# An antibody Fv against an ArnR1-like winged helix-turn-helix protein

The target is an ArnR1-like winged helix-turn-helix domain-containing protein from Sulfolobaceae, or possibly one domain of it.

Target sequence: MPTLNEFEYPIYYLEILKRLNEPKGIRQLEKETGLNYHKIYNALKNLEIDGIVSRRDAGKEKLYYLTEKGYELLRKLRVILIE

Starting Fv: VH: EVQLQQSGAELVKPGASVKISCKASGYTFTDHYMNWVKQSRGKSLEWIGYIYPGTGNTNYNQRFKGKATLTVDKSSSTAYIQLNSLTSEDSAVYYCARQGEIGPMRFSYWGQGTSVTVSS VL: DIVMTQTTSSLSASLGDRVTISCRASQDVHKYLNWYQQKPDGTVKLLLYYASYLQSGVPSRFSGSGSGTDYSLTISNLEPEDIATYYCQQAFSSPLTFGGGTKLEIK

Computed backbone of the complex, before any changes:
Amino acid sequence: MPTLNEFEYPIYYLEILKRLNEPKGIRQLEKETGLNYHKIYNALKNLEIDGIVSRRDAGKEKLYYLTEKGYELLRKLRVILIE
Amino acid sequence: EVQLQQSGAELVKPGASVKISCKASGYTFTDHYMNWVKQSRGKSLEWIGYIYPGTGNTNYNQRFKGKATLTVDKSSSTAYIQLNSLTSEDSAVYYCARQGEIGPMRFSYWGQGTSVTVSS
Amino acid sequence: DIVMTQTTSSLSASLGDRVTISCRASQDVHKYLNWYQQKPDGTVKLLLYYASYLQSGVPSRFSGSGSGTDYSLTISNLEPEDIATYYCQQAFSSPLTFGGGTKLEIK
């Protein structure tokens, strides 16, 4: 059973992860979350190291997306957050 | 339950504009992306774009830039698409569709569709 | 743009049959792949998302599989209500794109 204790990141990381419904760059995530660039950059860096997100080049910017591991983490947390 | 109720069918002349409404209920309107999809008779579905009602932020399929404008009215939980400079190629059924909550952008709930007919 | 190809545009099958509908992406979509059912009256319904997860309220006779560029939808034990057109859709790259559809008829 998933719990919030399995989410070992600052809570604002959830706001970033929820918006990765398609690959997105930091500027788009800034617009959608209201978080500043540096918070998003550091969050994505840490999430990428842990295999929760990955990135691809899209010319002028990098786009981040959920890995299968990242999706499964959010799916487990959805049961807890909705209830 | 989530419901998306679209405005009625439109019969319009070339060169005119039309604005289709999509009234949402059963969820927090500002928390979920609203998408618009076009389907010409006998053809596949085409994604037009989305709007995030909480911020008004939009993302358009390049093919529809200049043709379509997406807006919302948060107070009435209603999303709109305006189509400009109509031609016969704009005749289609237009759907609004709400995104699911997690995972890839998917259209979890659909409006009933609004038929637009552009007659010469 | 990522092109989604459903090479079978229509197919007929008998009640109780098992059918598989294929969808190919022009590049890896990393399981960002959804399936929709459009009934003859125009009603559209999400069936599967992230390649294989079943949307709430969808019968378990629908299943999905695939990775990379190749995905499929399988319908087991066909029922009369399965008369519809089935579309795949990728959400990995903007613009979001749909396959051409596969019309399923029951003979």

Binder residues carry the prefix HC (heavy chain) or LC (light chain), and target residues carry none. Numbering is sequential along each chain. All structures here are modelled, and every effect on binding comes from calculation rather than experiment.

The site joins a loop (L20 to K24), strand residues R56, Y65 and L66, and a helical face running from E68 to R78. Initially, HC Y50, HC M105 and LC Y32 hydrogen-bond to the loop, LC H30 and LC F92 rest against Y65, and light-chain tyrosines gather around Y71.

## HC R106D

HC R106, in CDR-H3, has no lasting contact with the target. With aspartate there, predicted binding is stronger, and the mutant becomes the current lead. The new residue finds no steady partner either, so contacts do not explain the gain.

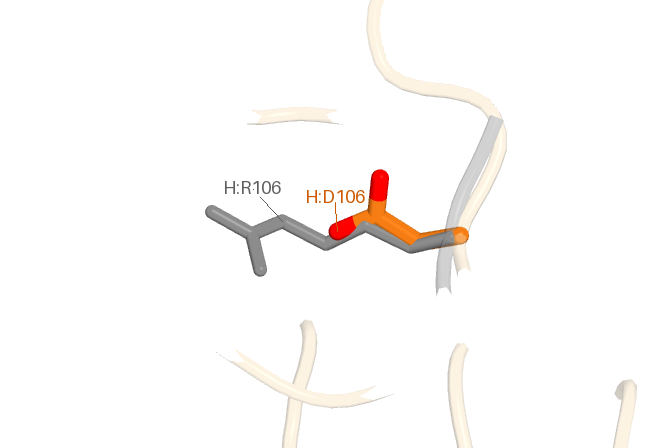
HC R106D, with the old side chain gray and the new one orange; target residues, blue in other close-ups, are too distant to appear. Each close-up shows one of several predicted models, with close polar atoms joined by dashes; the text counts only contacts that most of the models share.

## HC Y50V and LC Y32H

HC Y50 hydrogen-bonds to E22, while LC Y32 bonds to the backbone of L20 and L66 and lies against N21, E22 and Y65. Replacing both makes predicted affinity far lower. The model finds no reliable pose, perhaps because the shorter side chains cannot reach these partners, though neither replacement can be singled out.

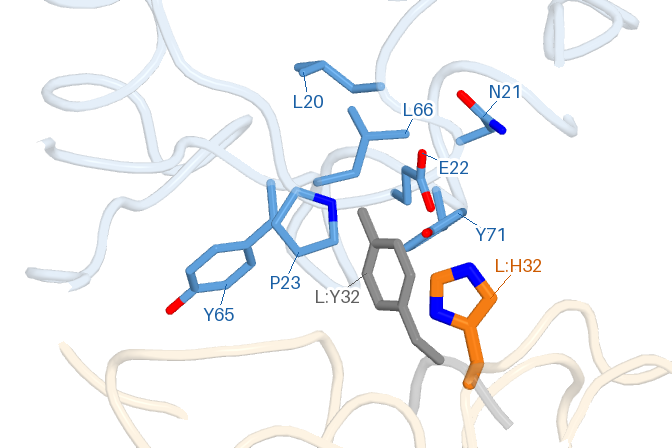
LC Y32H beside target L20, N21, E22, Y65 and L66.

## HC G103L

HC G103 only grazes N21 and Y71. The leucine mutant is less likely to bind, by the model. Leucine gains contact with Y71, L74, R75 and R78, but LC Y32 loses its hold on L20, N21 and E22. Added bulk against the helix may shift the Fv on the loop.

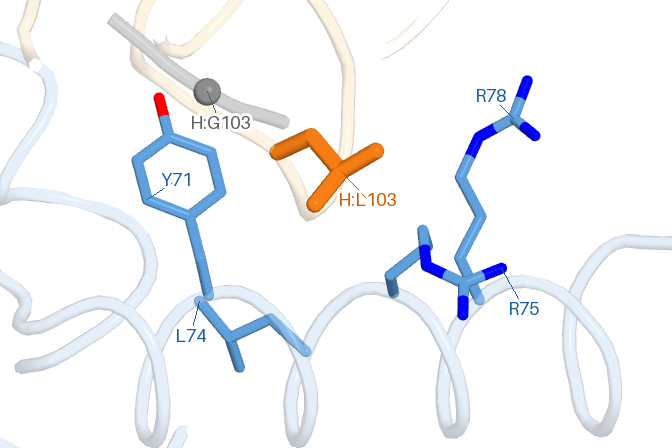
HC G103L with target Y71, L74, R75 and R78.

## HC N59D and LC Y50K

HC N59 brushes E22, and LC Y50 lies against E68 and Y71, bonding to the E68 backbone. Predicted binding is much weaker for the double mutant, which cannot be placed with confidence. An acid near E22, the loss of a ring beside Y71, or both could be responsible.

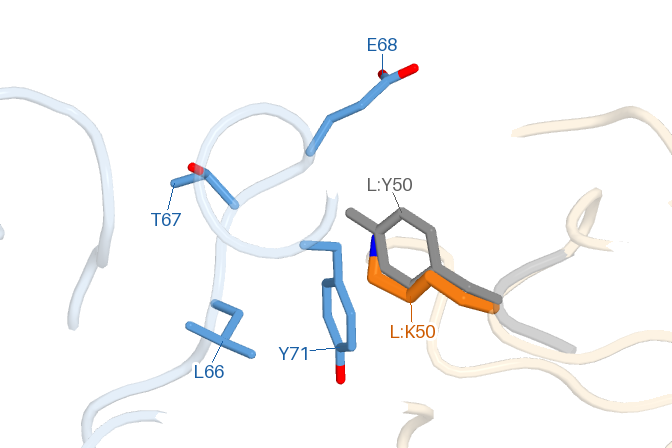
LC Y50K near target L66, T67, E68 and Y71.

## HC Y50L and HC E101D

These replacements alter the tyrosine bonded to E22 and a glutamate resting against R78. Predicted affinity falls far below that of the current lead, and no dependable pose emerges. Leucine cannot hydrogen-bond through its side chain and aspartate has less reach, so either may contribute.

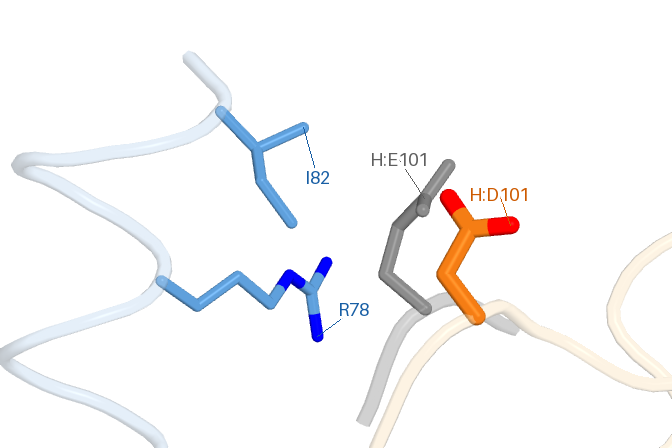
HC E101D with target R78 and I82.

## HC S108D and LC Y50F

HC S108 makes no persistent target contact, whereas LC Y50 meets Y71 and E68, including a hydrogen bond to the latter's backbone. Together the replacements give higher predicted affinity, and both join HC R106D in the current lead. Phenylalanine keeps the packing without the bond, suggesting that the hydroxyl is dispensable. HC D108 has no steady partner, and the gain cannot be assigned to either change.

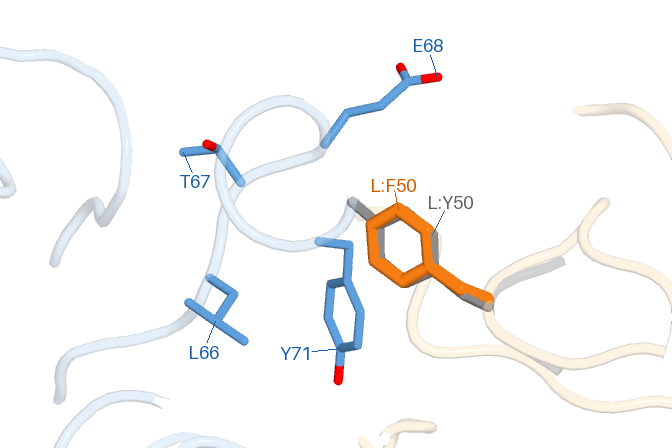
LC Y50F beside target L66, T67, E68 and Y71.

## LC F92L

LC F92 sits against P23, R56 and Y65, and its backbone bonds to R56. By the model, the leucine mutant is far less likely to bind, and its pose is uncertain. This patch probably needs a broad, flat ring, which suits proline, arginine and tyrosine surfaces better than a branched chain does.

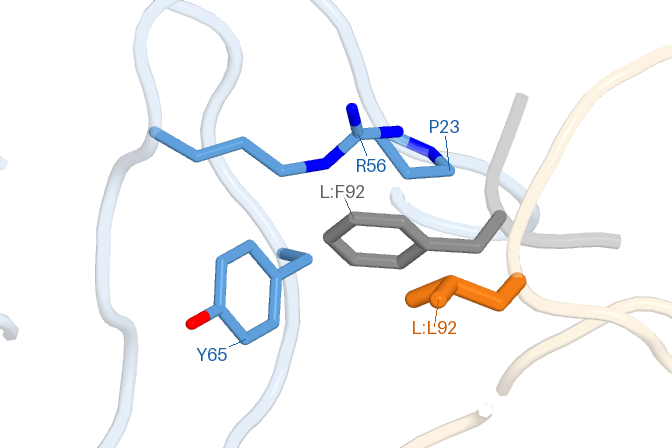
LC F92L among target P23, R56 and Y65.

## LC Y53R

LC Y53 hydrogen-bonds to E72 and leans on R75. Arginine here weakens predicted binding. It forms a salt bridge with E72 but also brings positive charge close to R75, and that repulsion, along with the lost ring, plausibly outweighs the new pairing.

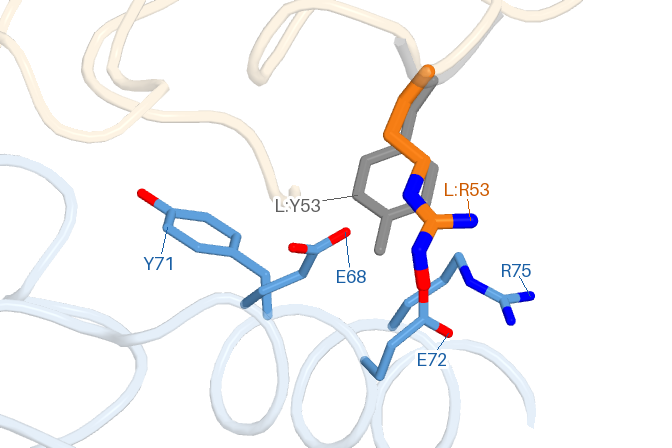
LC Y53R facing target E68, Y71, E72 and R75.

## HC Y50F

This replacement removes only the hydroxyl from the tyrosine bonded to E22. Predicted affinity is lower. The remaining ring scarcely meets E22, and HC Y33 loses a hydrogen bond to K24. This hydroxyl, unlike that of LC Y50, appears to matter, as befits a donor facing a carboxylate.

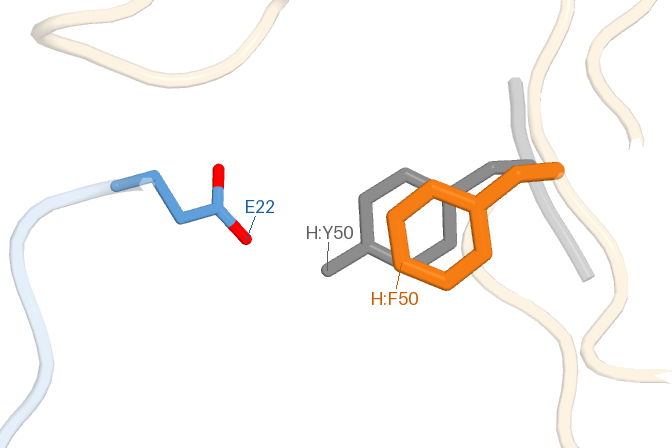
HC Y50F next to target E22.

## LC H30R

LC H30 rests against Y65. With arginine in its place, predicted binding is far weaker, and the model settles on no convincing arrangement. A compact ring may fit Y65 better, and nearby R56 may repel the added charge, but both ideas are conjecture.

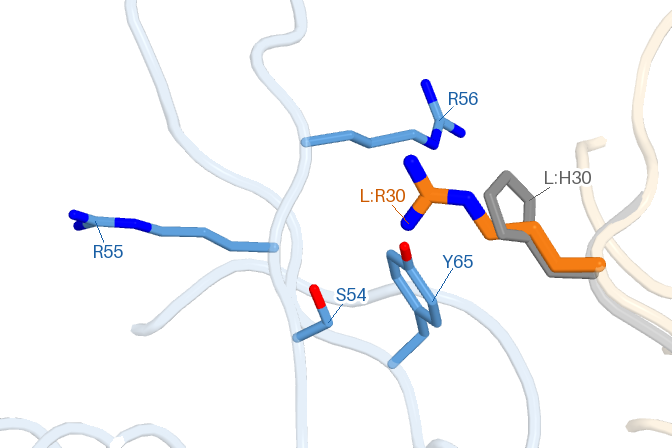
LC H30R overlaid on the current lead's pose, with target S54, R55, R56 and Y65.

## LC Y49T

LC Y49, a framework residue, makes only glancing contact with R75 in the current lead. Threonine gives much higher predicted affinity and is carried forward. It hardly reaches Y71 itself, but HC I102 now meets Y71, HC M105 packs against N21 and LC F50 touches T67. Meanwhile LC K31 loses packing with E68, and LC F92 its backbone bond to R56. The smaller residue may act indirectly, letting its neighbours settle onto the target.

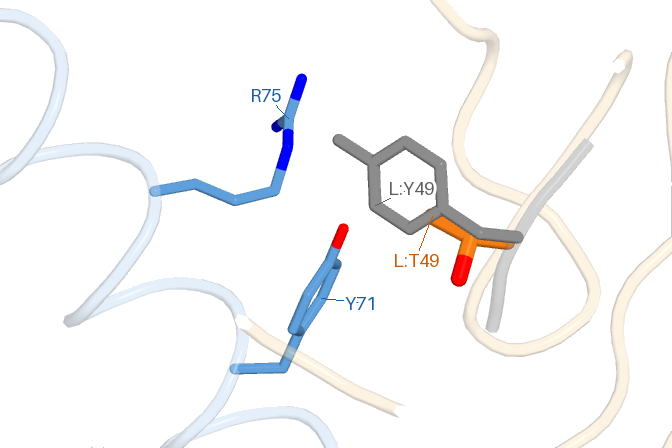
LC Y49T near target Y71 and R75.

## LC Y32W

LC Y32 links the backbones of L20 and L66 through hydrogen bonds. The tryptophan mutant shows weaker predicted binding than the current lead. It retains the surrounding packing and the bond to L66, but loses the one to L20. A hydroxyl can both donate and accept, which probably suits this bridge better than the donor-only indole nitrogen.

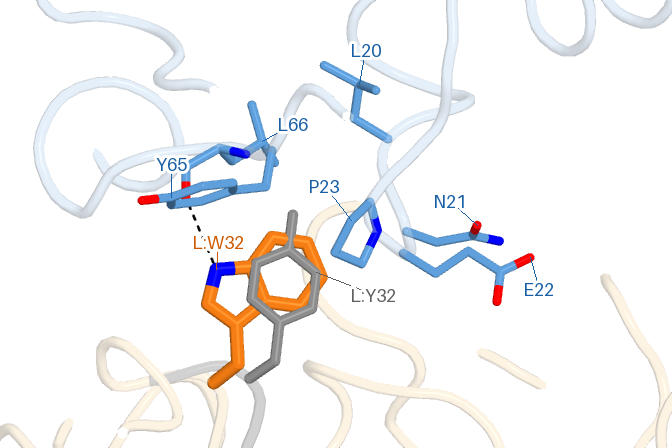
LC Y32W amid target L20, N21, E22, P23, Y65 and L66.

## HC G103D

HC G103 now lightly touches L20, N21, L66 and Y71. Aspartate makes the Fv much less likely to bind, by the model. Although it bonds to Y71 and forms a salt bridge with R78, HC I102 loses contact with Y71 and R75. Since leucine also disturbs other contacts, this position seems to need glycine's small size or backbone freedom.

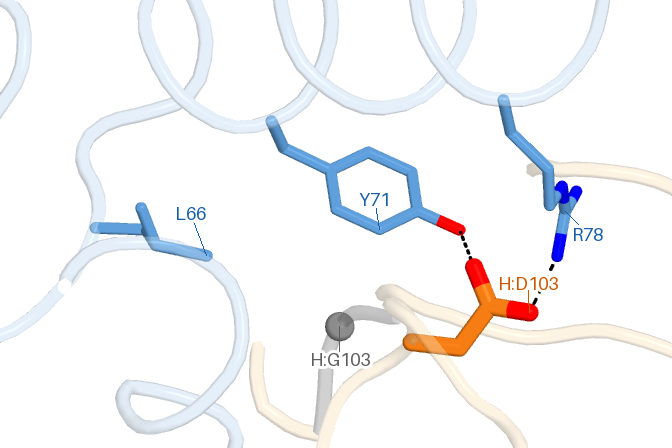
HC G103D with target L66, Y71 and R78.

## LC F50I

LC F50 covers T67, E68 and Y71. Predicted affinity drops sharply with isoleucine. Of the three contacts only Y71 remains, while LC H30 loses its packing against Y65 and LC Y32 its contacts with L20 and N21. The aromatic ring likely helps seat the light chain as a whole.

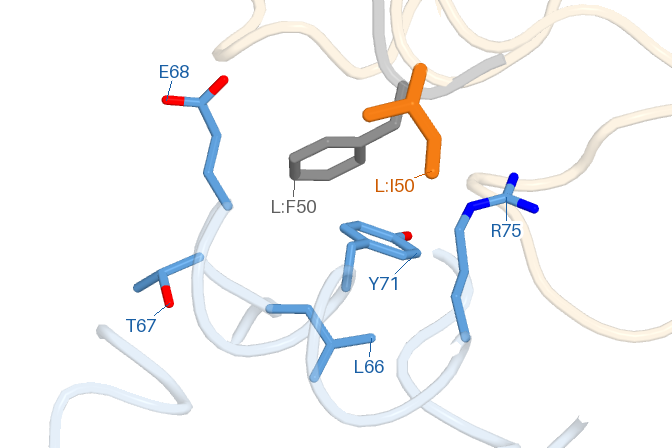
LC F50I beside target L66, T67, E68, Y71 and R75.

## HC E101W and HC I102V

HC E101 forms a salt bridge with R78, and HC I102 lies across Y71, L74, R75 and R78. For this pair of replacements, predicted binding is weaker. Tryptophan contacts L14, K18 and R78, valine contacts K18 and L74, and LC Y32 loses its grip on L20, N21 and E22. The new packing apparently fails to repay the lost salt bridge and other contacts, though each replacement's share is unknown.

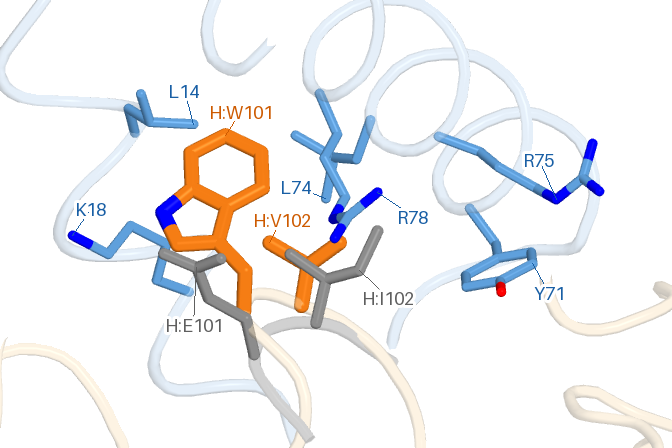
HC E101W and HC I102V with target L14, K18, Y71, L74, R75 and R78.

## The final design and what the target favors

The best design carries HC R106D, HC S108D, LC Y49T and LC Y50F. Its predicted binding is far stronger than that of the starting Fv, and its interface is modelled with confidence.

Final Fv: VH: EVQLQQSGAELVKPGASVKISCKASGYTFTDHYMNWVKQSRGKSLEWIGYIYPGTGNTNYNQRFKGKATLTVDKSSSTAYIQLNSLTSEDSAVYYCARQGEIGPMDFDYWGQGTSVTVSS VL: DIVMTQTTSSLSASLGDRVTISCRASQDVHKYLNWYQQKPDGTVKLLLTFASYLQSGVPSRFSGSGSGTDYSLTISNLEPEDIATYYCQQAFSSPLTFGGGTKLEIK

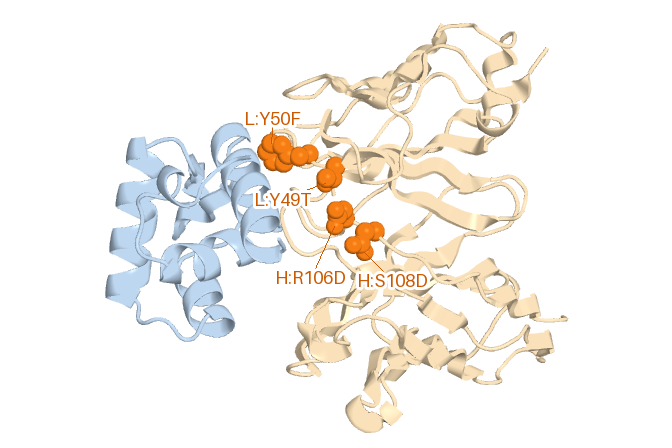
The final complex, with the target pale blue, the binder pale orange and the side chains that differ from the start as orange spheres.

At the target's loop, the predictions favor precise hydrogen bonding: a tyrosine at LC 32 to bridge L20 and L66, and another at HC 50 to engage E22, alongside the backbone bond from HC M105 to N21. Around Y65 they favor rings, with histidine at LC 30 and phenylalanine at LC 92.

Along the helix, they favor aromatic residues at LC 50 and LC 53. Hydrophobic HC I102 covers this face too, flanked by salt bridges from LC K31 to E68 and from HC E101 to R78. Small residues, threonine at LC 49 and glycine at HC 103, appear to leave room for that fit. Away from direct contact, aspartate is preferred to arginine at HC 106, while aspartate at HC 108 is supported only together with LC Y50F.

The predictions argue against trading the contact rings for aliphatic chains, placing arginine beside the target's own arginines, and adding contacts at the expense of those that already hold the loop and helix.